# Varying a nanobody against acetolactate synthase

The target was a protein annotated as acetolactate synthase from Rhodobacterales, possibly a single domain of it. The site studied combined exposed strands with neighbouring loops.

Target sequence: MAPAPALYATTAVDAIRTPSGLTVTFHDVVTDAPGLGLAYRFRFVAPDLDPAADYVTTEADLVWLCHAFALPRLAEIGPAPDRIMISLADRPVPFGETAPEAVQFFEAYALQGTECVWQGF

Starting nanobody: EVQLVESGGGLVQAGGSLRLSCVASGILSRYHRYAWYRQPPGNERDWVATIRGGETKTADSVKGRFTVSRDNAKNTLYLQMNSLEPEDTATYYCWDKYYEIWGQGTLVTVSS

Predicted complex (target, then binder):
């Protein structure tokens, strides 16, 4: 039985490894302006995402994705946003649909210069 | 389409209690942050309390008097307001942080 090929993934194309060791795949960007100004919502899928995942570790992955993935790609989307939102889900979820079984974590960041700054509770 | 509708506002005397409700059009997510804000007349909108799943956080100005909660079977968020003061007079708004949507608000007036 041959072993599965090793994936020589980079952060740009197929799979991204976060600081906690979580493997995520970029799903899409949703753009909207729901009253707090322009938001770019970078949505990722991580099939191994644990519903009991530690919040501090998960938030560290989210802010890292904001810096490592979202910031370099902002110019491809459009004008500078007022907020960048990063979300992780264990499965694809259509935006705006209820998915009570899907594990989801997300945070919102303000763009301050070249920094993602957490918006709080 | 996700929508939030507040209710339960009204006129109450100081020292009284009210419970506000916020009904979601869909199932409340256990992962979204939902919040209550209030806007006193002539002032900016102020944060009151946030709930995510079973975890809550409450502004110091109302801590011990206001409690946020949820009833998943009814897709409803609550704000229990006790020991009301005239300074609590405001329009109270429900907020879903993930979608960044507001309800239309419910007015609470606390008379002295």
């Amino acid at each position: 039985m041959a072993p599965a090929p090793a994936l020589y993934a980079t952060t740009a194309v197929d799979a991204i490894r976060t600081p906690s060791g979580l493997t995520v795949t970029f799903h899409d960007v949703v753009t909207d302006a729901p009253g707090l100004g322009l938001a770019y919502r970078f949505r990722f899928v991580a099939p191994d995402l644990d519903p009991a995942a530690d919040y501090v570790t998960t938030e560290a992955d989210l802010v890292w994705l904001c810096h490592a993935f979202a910031l370099p790609r902002l110019a491809e989307i459009g004008p500078a946003p007022d907020r960048i939102m990063i979300s992780l889900a264990d499965r694809p979820v259509p935006f705006g649909e209820t998915a009570p079984e899907a594990v989801q974590f997300f945070e919102a960041y303000a763009l301050q210069g070249t920094e993602c700054v957490w918006q709080g509770f | 389409e996700v929508q939030l509708v507040e209710s339960g506002g009204g006129l109450v005397q100081a020292g009284g209690s009210l419970r506000l409700s916020c009904v979601a059009s869909g199932i409340l997510s256990r992962y979204h942050r939902y919040a209550w804000y209030r806007q006193p007349p002539g002032n900016e909108r102020d944060w009151v309390a946030t709930i995510r799943g079973g975890e809550t956080k409450t502004a110091d100005s109302v801590k011990g008097r206001f409690t946020v909660s949820r009833d998943n079977a009814k897709n409803t968020l609550y704000l229990q307001m006790n020991s009301l003061e005239p300074e609590d007079t405001a329009t109270y708004y429900c907020w879903d942080k993930y979608y960044e949507i507001w309800g239309q608000g419910t007015l609470v007036t606390v008379s002295s």

Nothing was tested in the laboratory: all structures and binding effects are model predictions. Numbering runs sequentially along each chain, without antibody conventions.

Initially, the binder's CDR1 lay against target residues including Q104, F106 and E107, CDR2 touched F105 and F121, and CDR3 reached P34, R41 and F95. Each mutant was built from and compared with the best design so far, called the reference.

## 1. Y31N and Y98K

Y31N was made in CDR1 and Y98K in CDR3, and predicted binding declined sharply. Y31 had rested on the target's A102, V103 and Q104, and Y98 on its F95 and F106. The mutant had no reliable pose, and the two replacements could not be judged separately.

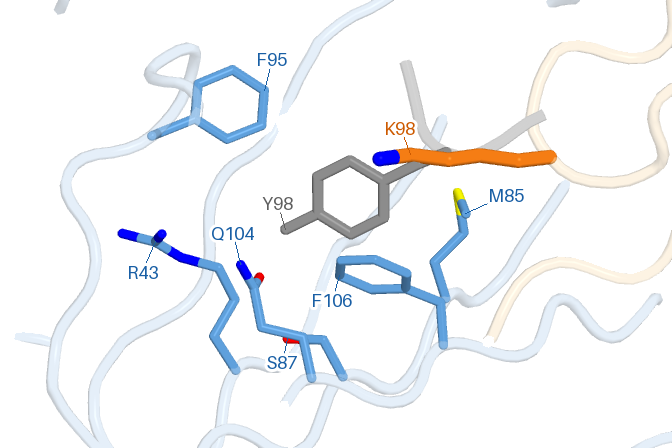
Y98K near target F95, Q104 and F106, with the old side chain gray, the new one orange and target residues blue. Throughout, dashed lines are the polar contacts of just the one model drawn; the description keeps to bonds found in a majority of the models.

## 2. E100W

With E100W in CDR3, the binder likely ranked above the reference. Glutamate had formed salt bridges with the target's R41 and R83. Tryptophan gave these up but still packed against P34 and R83, so the charge pairing appeared dispensable. The contacts did not explain the gain itself. This mutant became the reference.

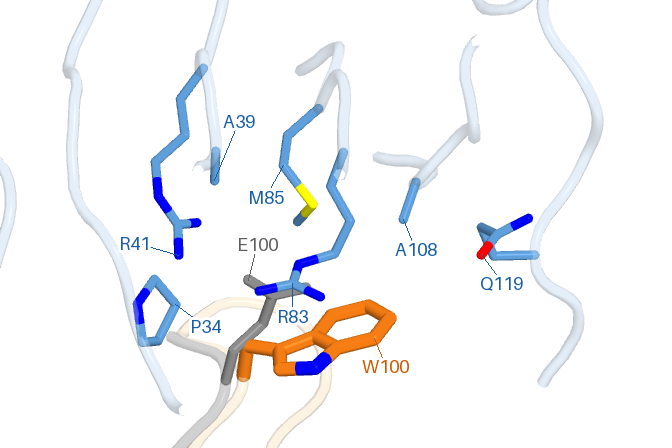
E100W beside target P34, R41 and R83.

## 3. R33S

The CDR1 mutant R33S was predicted to bind about as well as the reference. Arginine's hydrogen bond to target Y55 and salt bridge with E107 disappeared, and serine only grazed F106. New packing by binder H32 and W100 may have compensated. The reference was kept.

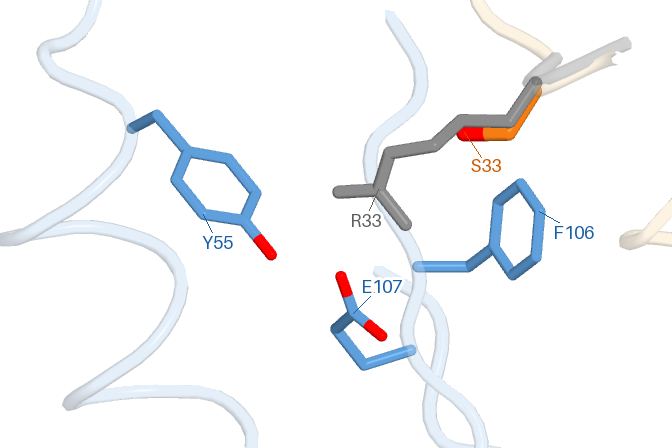
R33S with target Y55, F106 and E107.

## 4. I27Q and T50M

Given I27Q in CDR1 and T50M in CDR2, the model expected essentially unaltered binding. Glutamine lay on the target's T98 and P100 as isoleucine had, and the longer methionine settled against F121, which threonine had scarcely reached. Binder R33 lost its bond to target Y55. Neither replacement was retained.

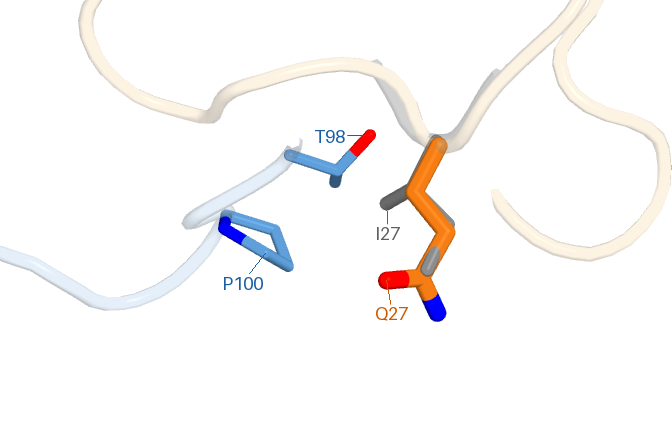
I27Q against target T98 and P100.

## 5. Y98D

Y98D was introduced in CDR3, and predicted binding declined. Aspartate kept the backbone hydrogen bond to target R41 and the contact with F106, but no longer reached F95. The neighbouring binder K97 also lost its salt bridge with target E107. The short side chain may have filled this spot too poorly.

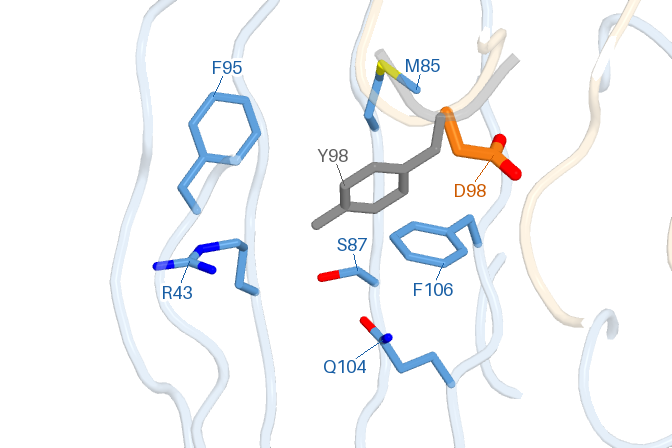
Y98D among target M85, F95 and F106.

## 6. Y31R

With Y31R, the binder likely ranked far below the reference. No dependable pose emerged, which suggested that a flexible, charged chain could not stand in for the flat ring on target A102, V103 and Q104.

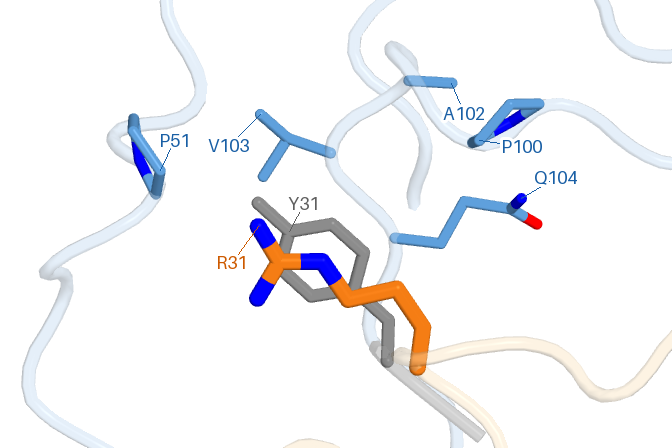
Y31R near target A102, V103 and Q104.

## 7. K97V and Y98V

The CDR3 mutant carrying K97V and Y98V was predicted to be a much weaker binder. Lysine had paired with target E107 and bonded to the G120 backbone, while tyrosine had covered F95 and F106. Short, nonpolar valines offer neither charge nor reach, but without a trustworthy pose the cause stayed uncertain.

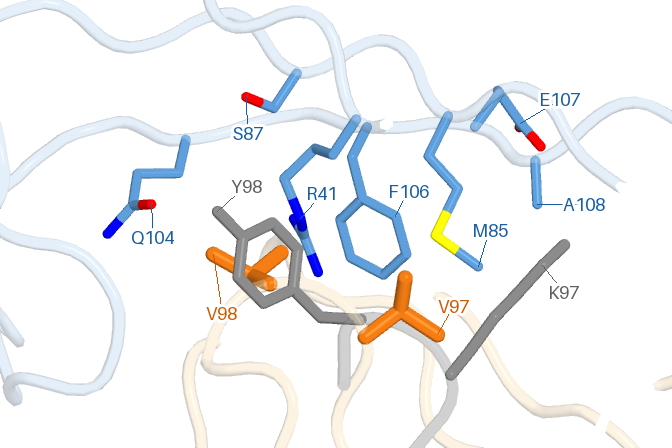
K97V and Y98V near target R41, F106 and E107.

## 8. Y31N

Given Y31N alone, the model expected diminished binding. Asparagine bonded to the target's Q104 backbone and touched F105, but gave up the packing across A102, V103 and Q104. A hydrogen bond apparently did not repay the loss of the ring.

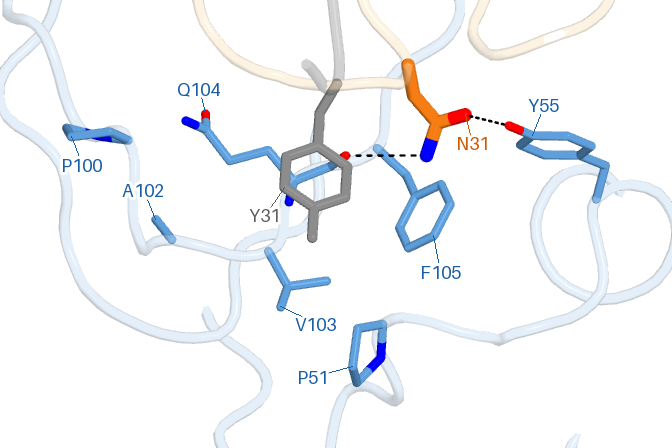
Y31N beside target V103, Q104 and F105.

## 9. Y98E and W100S

Y98E and W100S were made together in CDR3, and predicted binding improved. Glutamate kept the backbone bond to target R41 and packing on F106, though not F95. Serine left target R83 and hydrogen-bonded to D32 and R41, a charged pair well suited to a hydroxyl.

The pose shifted too: binder Y31 and H32 gained contact with target F106, and framework V2 made a backbone bond with target G96. Neither replacement could be credited alone, and both entered the new reference.

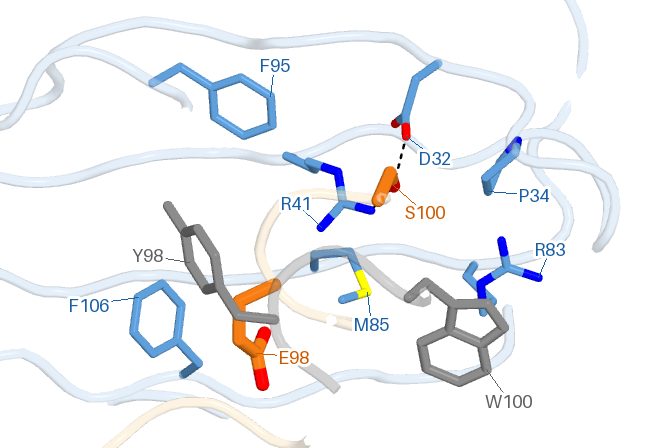
Y98E and W100S with target D32, P34, R41 and F106.

## 10. Y31G

With Y31G, the binder likely ranked far below the reference. The ring had now been resting on target V103, Q104 and F106. Glycine removed that surface and probably loosened CDR1, and the model found no convincing pose.

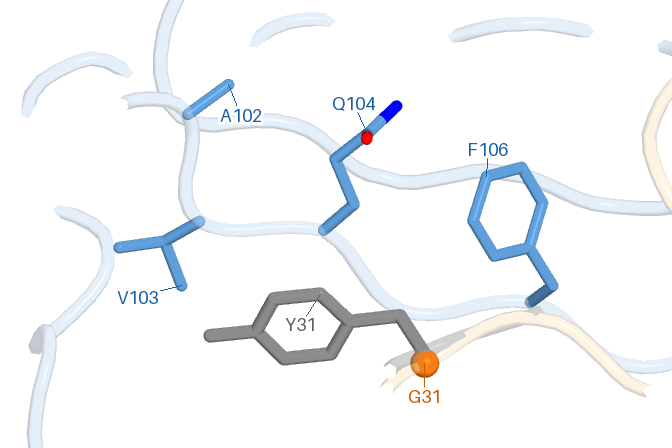
Y31G laid onto the earlier design's pose, near target V103, Q104 and F106.

## 11. K97Q

The CDR3 mutant K97Q was predicted to bind more strongly than the reference. In the shifted pose, lysine no longer paired with target E107, and glutamine preserved its backbone bond to R41 and packing on M85. Binder W95 gained contact with target P34 as binder S100 lost it. Removing an unpaired positive charge near the target's arginine may have helped, although the contacts did not settle this. K97Q was carried forward.

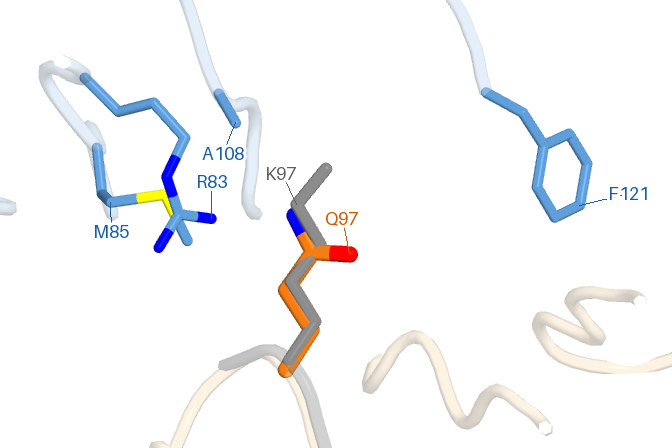
K97Q near target R83, M85 and A108.

## 12. Y99T

Given Y99T in CDR3, the model expected little change in binding. Tyrosine had spanned target F95, G96 and E97 and bonded to the E97 backbone, whereas threonine touched only G96. Binder V2 lost its backbone bond, while H32 gained contact with target T98. This ring seemed expendable, but the reference stayed.

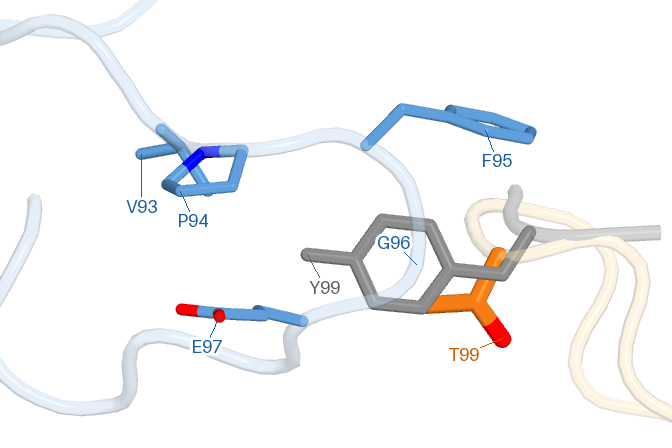
Y99T beside target F95, G96 and E97.

## 13. Y31N and Y99T

Y31N was combined with Y99T, and predicted binding fell steeply. Asparagine bonded to the target's Q104 backbone and touched F106 but lost V103, while threonine again reached only G96. Since Y99T alone had been tolerated, Y31N was the likelier cause.

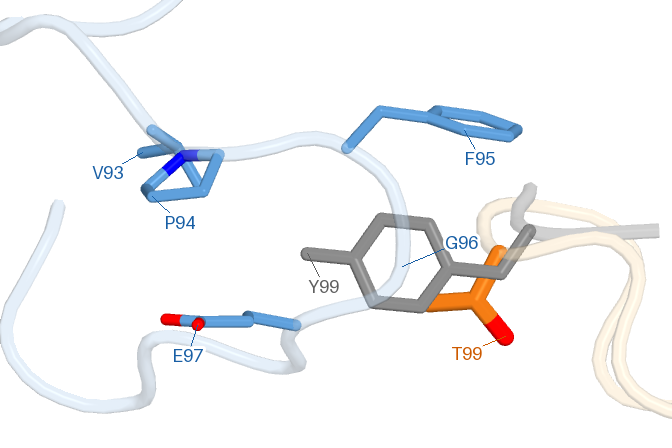
Y99T with target P94, F95, G96 and E97.

## 14. K57R and Y99T

With K57R in CDR2 and Y99T, the binder likely ranked alongside the reference. Arginine lay against target F121 as lysine had, and threonine behaved as before. Either long, basic side chain seemed adequate at position 57, and the reference was unchanged.

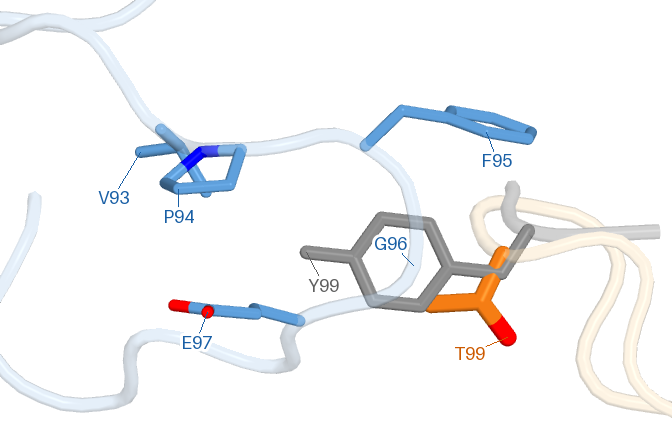
Y99T next to the target loop from V93 to E97.

## 15. R33S

The R33S mutant, built on the current reference, was predicted to be a far weaker binder. Arginine had packed against target E107 and F121 and formed a salt bridge with E107; serine merely brushed F121. Unlike in mutant 3, no new contacts appeared, and binder K97 was no longer there to pair with E107. A replacement tolerated in one background can thus be costly in another.

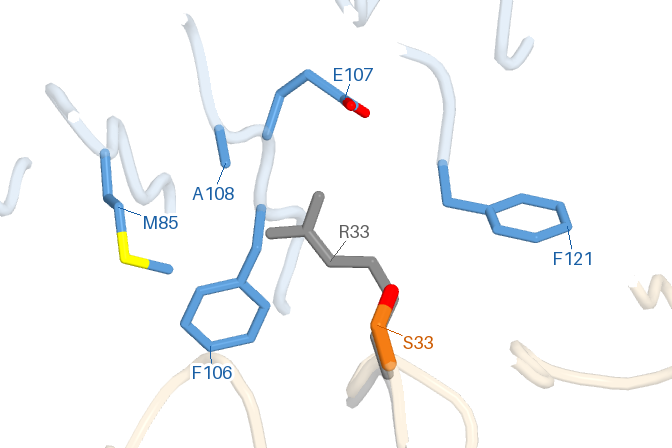
R33S near target F106, E107 and F121.

## 16. Y31R and K57R

Given Y31R and K57R, the model expected greatly diminished binding. The pose moved, and R31 touched target F105 in place of V103, Q104 and F106. R57 stayed on target F121 and added a bond to the Q119 backbone. Earlier mutants pointed to Y31R as the more probable cause.

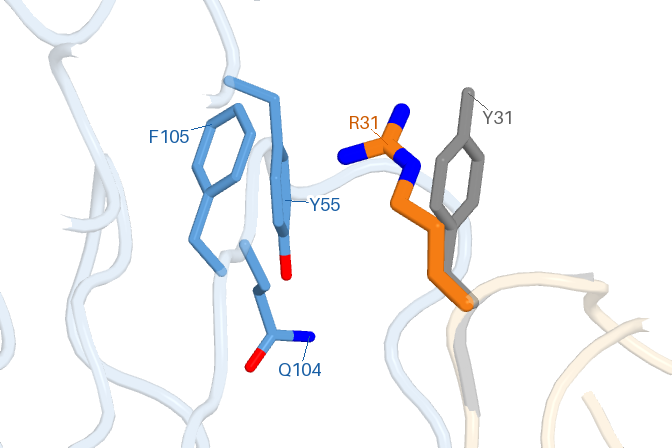
Y31R near target Y55, Q104 and F105, with the old binder laid onto the new pose.

## 17. R52F and S100D

R52F was made in CDR2 and S100D in CDR3, and predicted binding dropped markedly. Phenylalanine packed against target Y55 and F121 but forfeited arginine's salt bridge with E107 and bond to the F106 backbone. Aspartate paired with target R41, yet placed a negative charge close to D32, serine's former partner. Either effect could have been responsible.

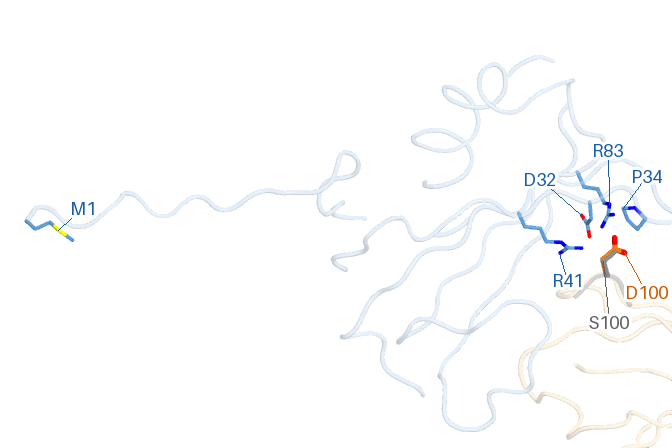
S100D among target D32, P34 and R41.

## 18. Y31N

With Y31N alone, the binder likely ranked far below the reference. Asparagine held no stable contact with the target, and the pose shifted, pulling binder I27 off target P100 and binder Y99 off target F95. The tyrosine apparently helped to seat the whole interface.

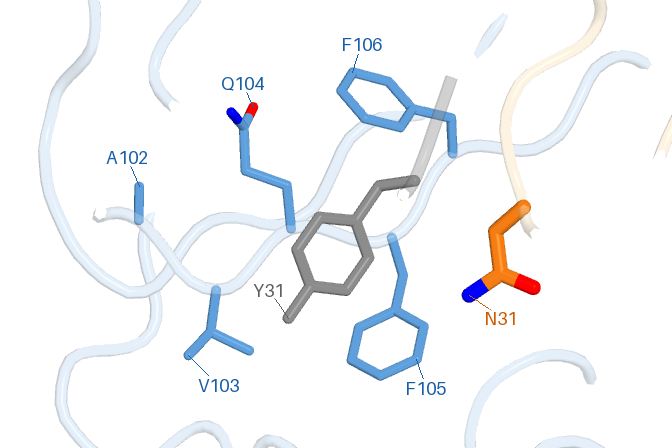
Y31N near target V103, Q104 and F106.

## The best design

Mutant 11 was the best overall, differing from the start by K97Q, Y98E and E100S. Its predicted binding was far better than the starting nanobody's, and its interface was modelled with confidence.

Final sequence: EVQLVESGGGLVQAGGSLRLSCVASGILSRYHRYAWYRQPPGNERDWVATIRGGETKTADSVKGRFTVSRDNAKNTLYLQMNSLEPEDTATYYCWDQEYSIWGQGTLVTVSS

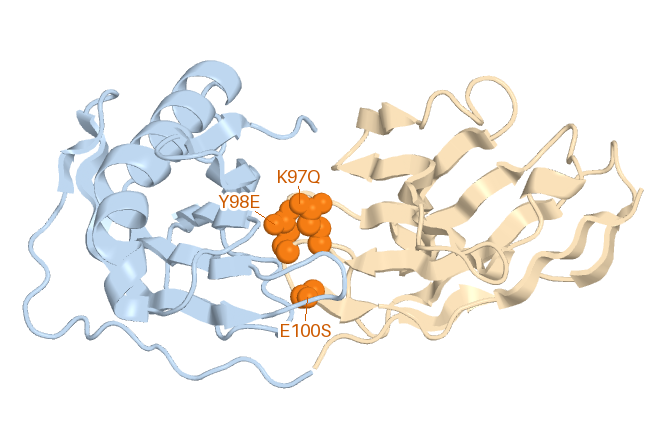
The final complex, with the target pale blue, the binder pale orange and side chains that differ from the start as orange spheres.

## What this target wants from a binder

The predictions favored tyrosine at binder position 31, lying across target V103, Q104 and F106. Asparagine, arginine and glycine all fared worse there. In the final pose they also favored positive charge facing target E107, supplied by binder R33 and R52, although position 52 was never changed alone.

In CDR3, the preferred design had neutral Q97 against target M85 and E98 against F106, both bonding to target R41 through their backbones. A small hydroxyl at position 100 faced target D32. Aspartate at 98 was disfavored in the earlier pose, and aspartate at 100 risked repulsion from D32.

Binder positions 27, 50, 57 and 99 appeared more permissive for the few replacements tried. Above all, the predictions argued against losing the ring at 31, shortening R33 in the final pose, or assuming that a replacement stays harmless once the pose has moved.